A phenylalanine in a loop of bovine Protein LDOC1 marked the site for this antibody Fv, with several light-chain residues gathered around its ring. Everything here comes from modeled structures, so read each effect on binding as a prediction, not a measurement.

Target sequence: MVDELVLLLHALLMRHRALSIENSQLMEQLRLLVCERATLLRQVRPPSCPVPFPETFDGESSRLPEFIVQTASYMLVNENRFCNDAMKVAFLISLLTGEAEEWVVPYIEMDSPILGDYRAFLDKMKQCFGWDDDEEDEDEYEEDDY

Starting Fv: VH: QVQLQESGPGLVKPSETLSLTCTVSGFSFTIYFNHWVRQAPGKGLEWLGVIFGDGSTNYNTPFTSRLTISVDTSKNQFSLKLSSVTAADTAVYYCARGYFFNLAHWGQGTLVTVSS VL: EIVLTQSPDFQSVTPKEKVTITCRASQSVELQLHWYQQKPDQSPKLLIKHASALLSGIPSRFSGSGSGTDFTLTINSLEAEDAATYYCQQGFDYPLTFGQGTKLEIK

Modelled complex:
Amino acid sequence: MVDELVLLLHALLMRHRALSIENSQLMEQLRLLVCERATLLRQVRPPSCPVPFPETFDGESSRLPEFIVQTASYMLVNENRFCNDAMKVAFLISLLTGEAEEWVVPYIEMDSPILGDYRAFLDKMKQCFGWDDDEEDEDEYEEDDY
Amino acid sequence: QVQLQESGPGLVKPSETLSLTCTVSGFSFTIYFNHWVRQAPGKGLEWLGVIFGDGSTNYNTPFTSRLTISVDTSKNQFSLKLSSVTAADTAVYYCARGYFFNLAHWGQGTLVTVSS
Amino acid sequence: EIVLTQSPDFQSVTPKEKVTITCRASQSVELQLHWYQQKPDQSPKLLIKHASALLSGIPSRFSGSGSGTDFTLTINSLEAEDAATYYCQQGFDYPLTFGQGTKLEIK
Repeated sequence: MVDELVLLLHALLMRHRALSIENSQLMEQLRLLVCERATLLRQVRPPSCPVPFPETFDGESSRLPEFIVQTASYMLVNENRFCNDAMKVAFLISLLTGEAEEWVVPYIEMDSPILGDYRAFLDKMKQCFGWDDDEEDEDEYEEDDY
Repeated sequence: QVQLQESGPGLVKPSETLSLTCTVSGFSFTIYFNHWVRQAPGKGLEWLGVIFGDGSTNYNTPFTSRLTISVDTSKNQFSLKLSSVTAADTAVYYCARGYFFNLAHWGQGTLVTVSS
Repeated sequence: EIVLTQSPDFQSVTPKEKVTITCRASQSVELQLHWYQQKPDQSPKLLIKHASALLSGIPSRFSGSGSGTDFTLTINSLEAEDAATYYCQQGFDYPLTFGQGTKLEIK
């Protein structure tokens, strides 16, 4: 009875380890295929981009709407270069200068979850750089603290 | 302040594998492109390859058969392995990190000499 | 592969003068052109990203311009500490490539 339980436990532990190794290998293969797909799609697309490369953002609140539109438009027409939200956020950060470049540092240092979530990163930018929502229905929002 | 530090043997014999590790202090790998760049003595900069935080890689064409770049996020490290080295692989090796395709942060570099 | 050709390869310059370094790409890289400074026995340092965006902490005497295939790095009033080798780098397409470098020395 005890010897049989020890043998069973050992077999289960060996199976668990084997499955963990296989899972790790499959995840690596998946990542490689996603990037290979992105590379191949880039080879098929036209060499020129129909949307201009976005301007940098220095933290001037009046320029934030334009920055968001320019970057979104660029990423839409170059979707093969932006495999996931982390790459989209990395692109946005690469365009930051001045005050905005300094602003992002704490989020990077603490590995904020917004770094992997494009929508959340944009929402934080809107909150911090004063996205103007005066043209929205003010009666729906009592706390507009931008 | 991002800090990168290369480590590894400074002397490698011909035909063996050059192996280097870059340790990045205090930062995750989520949005970073992690590069290896080398500079032969008295020469310019040569981009070797990159690994993004998701593990995806891209290598400079002459190195696709010999180069492996990997990441270990639990140790805040990414690594270079260059197989079948020759004297032509003697260089200062830099690790660098950037957002998208600029190289904003650089290690101090480590000289690797390929000699018998 | 996108080849970047810098001009000049070497320049000896008097302090306080204007210095201009050019970088020509073999095909358009749009604005994805970056400039680095490397002082002797030091790592490269990113000066300018996206052709013209100056990084925080870089002196305002440095500026960049250009788009597509023709780019310029300008030092408006050269200081002694600016003696270094300057590289352009394109981030438009893999493989990432550097120019051959421009070495600046003080007369």

H: and L: mark the antibody's heavy and light chains, and target residues have no prefix. Numbering runs sequentially along each chain.

At the start, L:L31, L:Q32 and L:H50 surrounded that phenylalanine, F53. The heavy chain covered hydrophobic residues including M87, A90, F91, I93 and I108, and hydrogen-bonded to N84 and D111. Each candidate was compared with the parent sequence, meaning the best design up to that point.

## Candidate 1: L:H50Y

L:H50 in CDR-L2, which lay against F53 and L95 and hydrogen-bonded to the S94 backbone, became tyrosine. Predicted binding was improved, and this candidate became the parent sequence. The tyrosine packed against F53, S94 and L95 and hydrogen-bonded to S94. Its larger ring probably filled the space better while still offering a polar group.

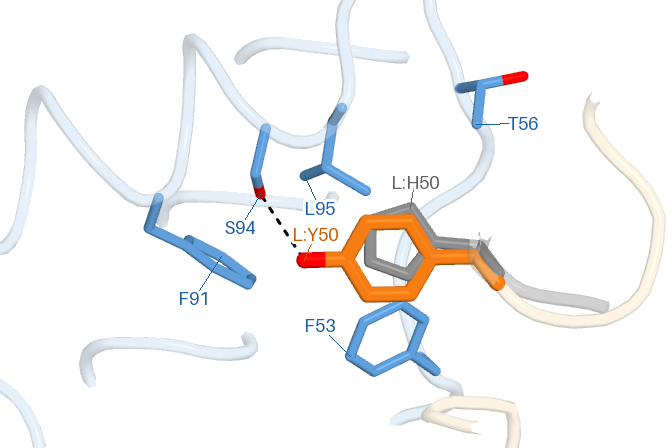
L:H50Y, with the old side chain in gray, the new one in orange, and target residues including F53, S94 and L95 in blue. The close-ups each come from a single predicted structure, whose polar contacts are dashed; the text counts only contacts that most of the models share.

## Candidate 2: L:L31G

Glycine replaced a CDR-L1 leucine that rested on F53. Predicted binding was essentially unchanged, and the parent sequence was kept. The glycine only grazed F53, which suggested that the leucine's contact contributed little.

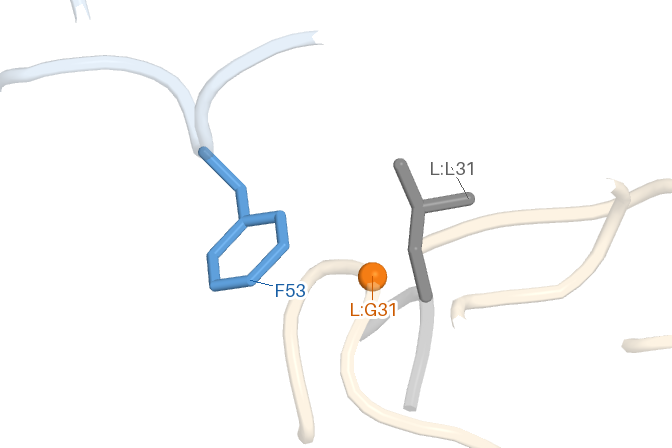
L:L31G beside target residue F53.

## Candidate 3: L:E30M

The neighboring glutamate, hydrogen-bonded to Y74, was changed to methionine. This candidate underperformed in silico and was dropped. Methionine lost the hydrogen bond but touched C49, P52, F53 and Y74. The wider contact brought no net benefit, perhaps because this position suited a polar or acidic group.

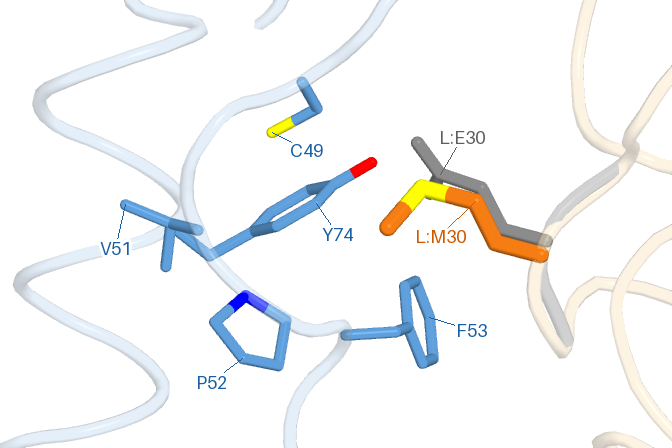
L:E30M with target residues C49, V51, P52, F53 and Y74.

## Candidate 4: L:F92W

In CDR-L3, L:F92 hydrogen-bonded to R81 through its own backbone. With tryptophan in its place, predicted binding was reduced, so the parent sequence stood. Tryptophan kept that bond and leaned on R81, but the hydrogen bonds from L:Q32 to Y74 and L:S56 to E101 disappeared, as did the contact of H:F52 with M87. The bulkier ring may have shifted the fit elsewhere.

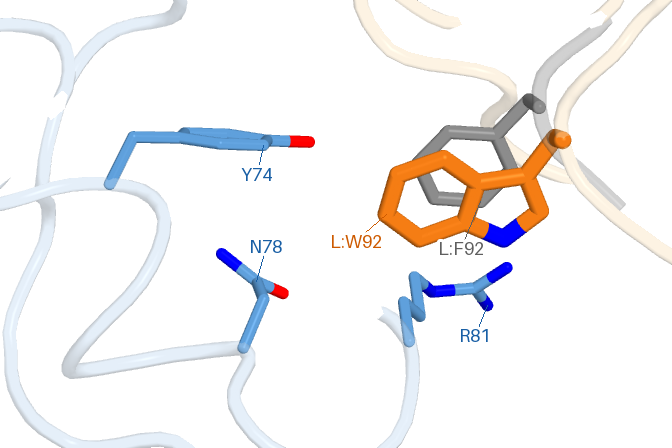
L:F92W near target residues Y74, N78 and R81.

## Candidate 5: H:Y99L + L:F92E

Leucine replaced H:Y99 in CDR-H3, which touched I93, S94 and I108, while glutamate replaced L:F92, the backbone partner of R81. The pair slightly outperformed the parent sequence in silico, and both mutations were carried forward.

The leucine settled against A90, I93 and S94, a helical patch plausibly suited to a compact aliphatic group. The glutamate kept the backbone bond without forming a salt bridge to R81. Meanwhile, L:E30 exchanged its Y74 hydrogen bond for contact with F53. Neither mutation could be credited alone.

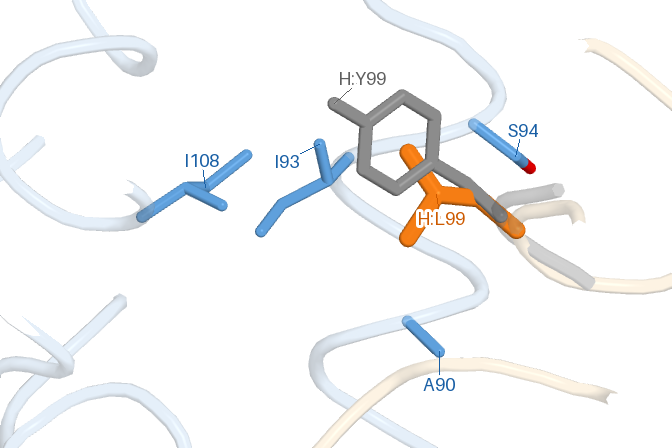
H:Y99L with target residues A90, I93, S94 and I108.

## Candidate 6: L:K49R

The framework lysine L:K49, which donated hydrogen bonds to the backbone of S94 and L96, became arginine. Predicted binding stayed about level, and lysine was retained. Arginine preserved those bonds and added a salt bridge to E101. The backbone bonds may have been what mattered, since a surface salt bridge often does little more than repay the cost of displacing water.

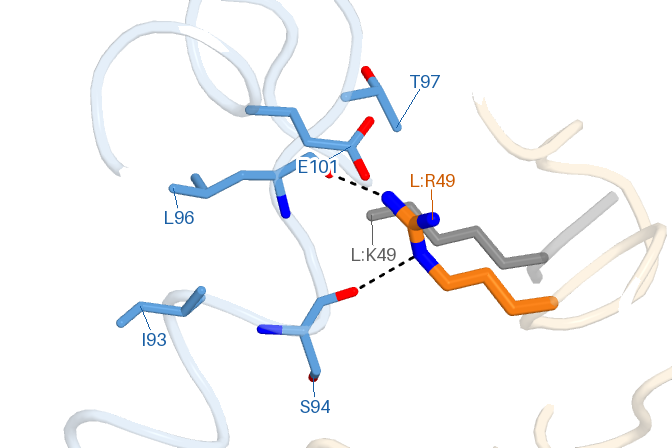
L:K49R with target residues including S94, L96 and E101.

## Candidate 7: L:E30V + L:L31Q

Two CDR-L1 residues, both now touching F53, were changed to valine and glutamine. The combination reduced predicted binding and was set aside. Both replacements still reached F53, while H:D54 lost its hydrogen bond to N84. The result echoed the earlier hydrophobic replacement of L:E30, although the glutamine could also have been responsible.

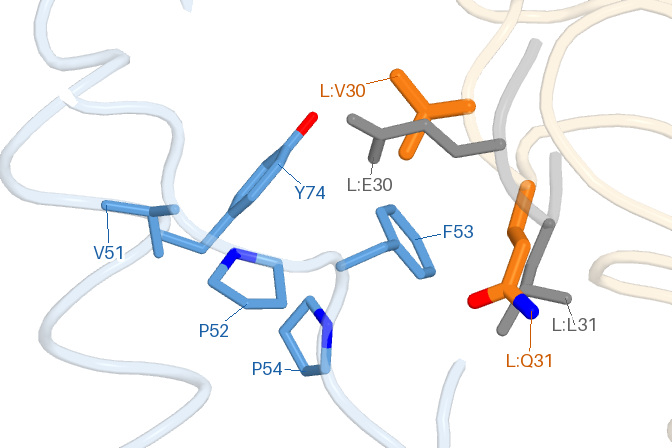
L:E30V + L:L31Q with target residues V51, P52, F53, P54 and Y74.

## Candidate 8: H:Y32F

This mutation removed the hydroxyl from a CDR-H1 tyrosine that lay against I108. The candidate roughly matched the parent sequence in silico and was not adopted. Phenylalanine held the same contact, so the hydroxyl appeared dispensable beside this hydrophobic partner.

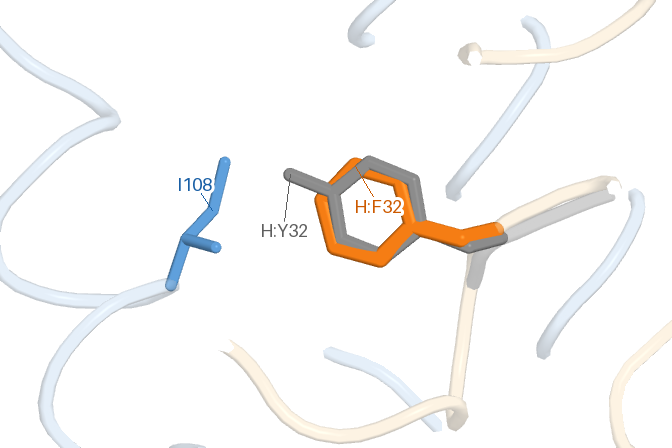
H:Y32F beside target residue I108.

## Candidate 9: H:S28K + L:E92W

Lysine replaced H:S28 in CDR-H1, which touched and hydrogen-bonded to D111, and tryptophan replaced L:E92, whose backbone bonded to R81. Predicted binding was reduced, and neither was kept. Despite its opposite charge, lysine merely lay against D111, with no hydrogen bond or salt bridge. Tryptophan again kept the backbone bond and leaned on R81. Because tryptophan had already underperformed there alone, the lysine's share of the loss remained uncertain.

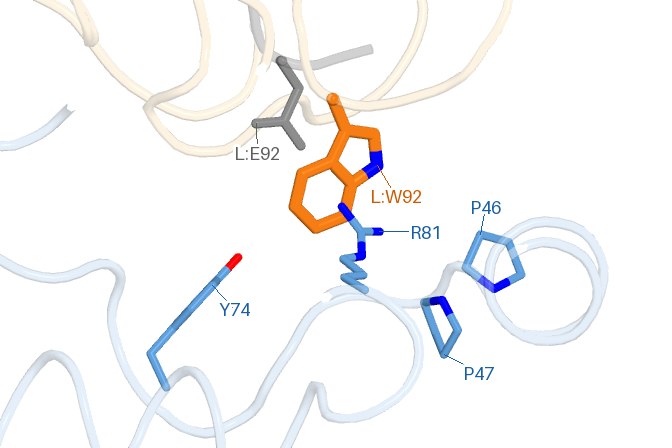
L:E92W with target residues P46, P47, Y74 and R81.

## Candidate 10: L:E92M

The same glutamate, bonded through its backbone to R81, next became methionine. There was no clear change in predicted binding, so glutamate stayed. The backbone bond persisted, as it had with every residue tried here. A negative charge at this position therefore seemed unnecessary.

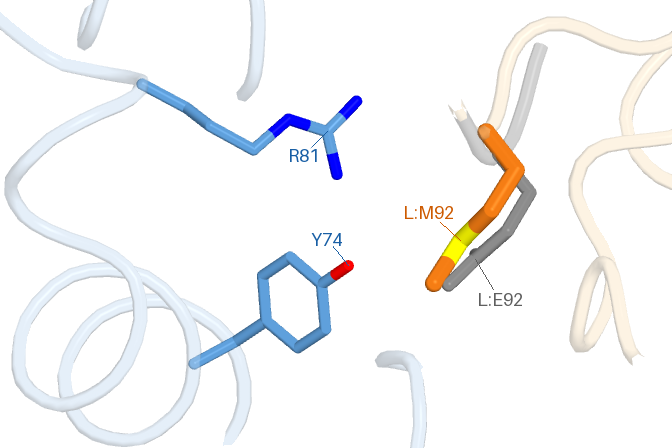
L:E92M near target residues Y74 and R81.

## Candidate 11: L:Y50H

L:Y50, which contacted F53, S94 and L95 and hydrogen-bonded to S94, was returned to histidine. The reversion slightly underperformed in silico, leaving tyrosine in place. Histidine touched only F53, and neighboring L:K49 lost its bond to the L96 backbone. The smaller ring apparently spanned this part of the site less well.

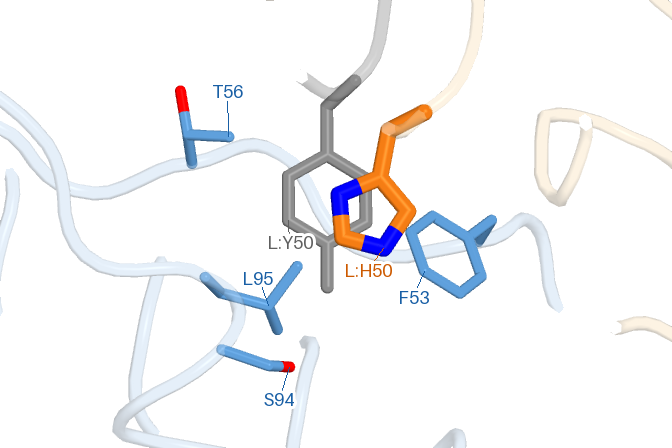
L:Y50H with target residues F53, T56, S94 and L95.

## Candidate 12: L:G91R

Arginine replaced a CDR-L3 glycine that made only glancing contact with R81. Predicted binding was sharply reduced, and the mutation was discarded. The new positive charge sat close to that of R81, and the heavy chain picked up contacts with C35 and R42 while losing others with A86 and E109. Repulsion and added bulk probably combined to shift the pose.

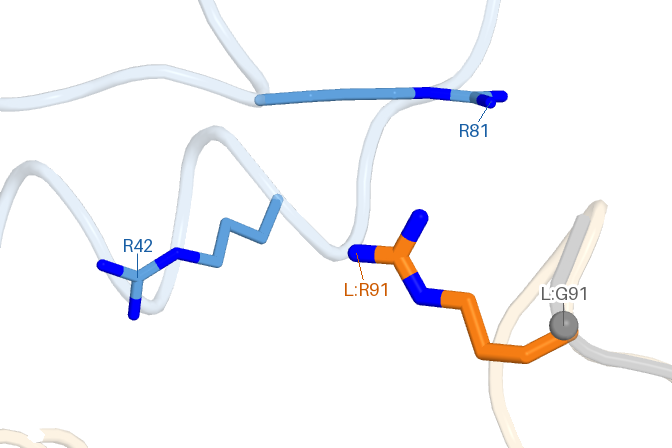
L:G91R near target residues R42 and R81, with the old binder superimposed on the new pose.

## Candidate 13: H:F101D

H:F101 in CDR-H3, which only brushed R81, became aspartate. This candidate outperformed the parent sequence in silico and replaced it. Aspartate made no lasting target contact, so its own contacts did not explain the gain. Adjacent H:F100 now reached F53, although H:F52 left A86 and H:D54 lost its bond to N84. Removing a bulky ring may have let the loop settle differently.

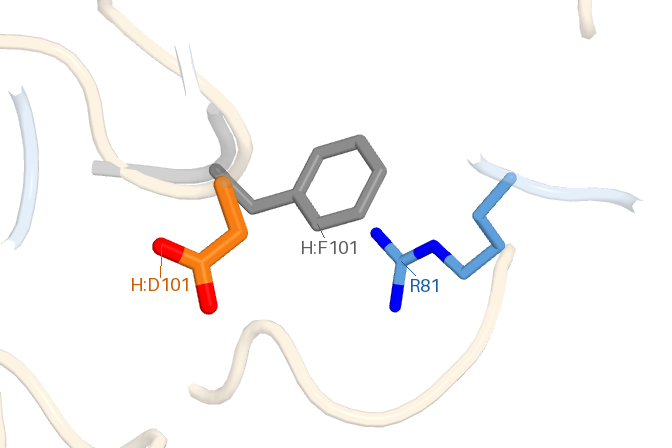
H:F101D shown with target residue R81.

## Candidate 14: L:Y50H

In the new parent sequence, L:Y50 still touched F53, S94 and L95 and hydrogen-bonded to S94. Restoring histidine reduced predicted binding, so tyrosine was retained. Histidine kept the same packing partners this time but lacked the hydrogen bond, and H:F100 lost contact with F53. Tyrosine's longer reach remained a plausible reason for its advantage in every background tested.

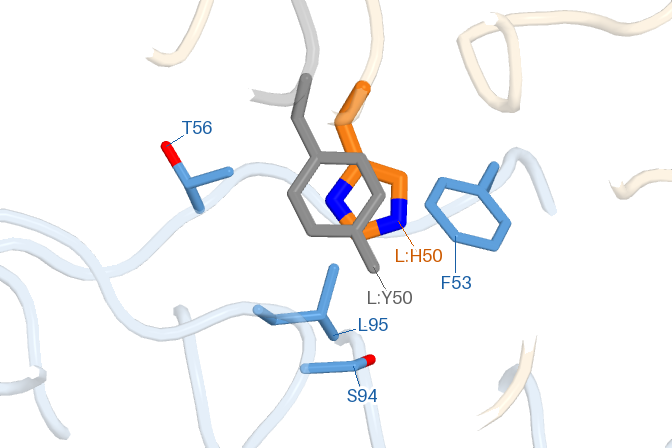
L:Y50H alongside target residues F53, T56, S94 and L95.

## The resulting design

The best design was candidate 13, carrying H:Y99L + H:F101D + L:H50Y + L:F92E. It far outperformed the starting Fv in silico, and its interface was modeled with confidence.

Final Fv: VH: QVQLQESGPGLVKPSETLSLTCTVSGFSFTIYFNHWVRQAPGKGLEWLGVIFGDGSTNYNTPFTSRLTISVDTSKNQFSLKLSSVTAADTAVYYCARGLFDNLAHWGQGTLVTVSS VL: EIVLTQSPDFQSVTPKEKVTITCRASQSVELQLHWYQQKPDQSPKLLIKYASALLSGIPSRFSGSGSGTDFTLTINSLEAEDAATYYCQQGEDYPLTFGQGTKLEIK

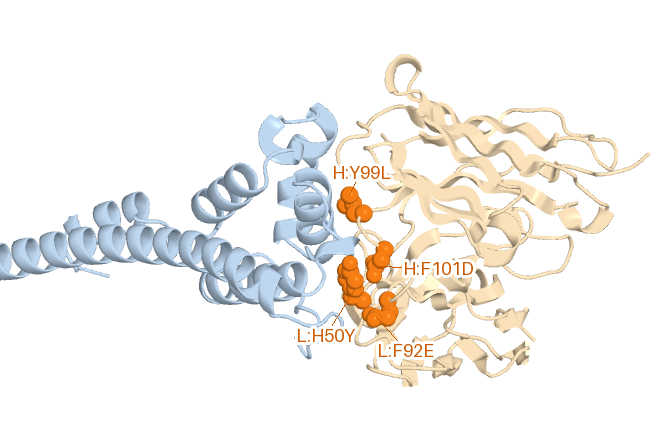
The final complex, with the target in pale blue, the binder in pale orange and the mutated side chains as orange spheres.

## What the predictions favored

The clearest preference was for tyrosine at L:50, spanning F53, S94 and L95, beside a basic residue at L:49 that bonded to the target backbone. Hydrophobic side chains carried the heavy-chain interface, with H:I31 and H:L99 around A90, H:F100 against F53, F82 and F91, and either tyrosine or phenylalanine at H:32 against I108. Small hydroxyl-bearing residues, H:S28 and H:T30, met D111. The predictions also favored aspartate over phenylalanine at H:101, and keeping glutamate at L:30.

R81 was held through the backbone of L:G91 and L:E92. The models argued most strongly against arginine at L:91, and also against tryptophan at L:92 and, more tentatively, hydrophobic residues at L:30. Added packing or an extra salt bridge was not in itself enough to improve predicted binding.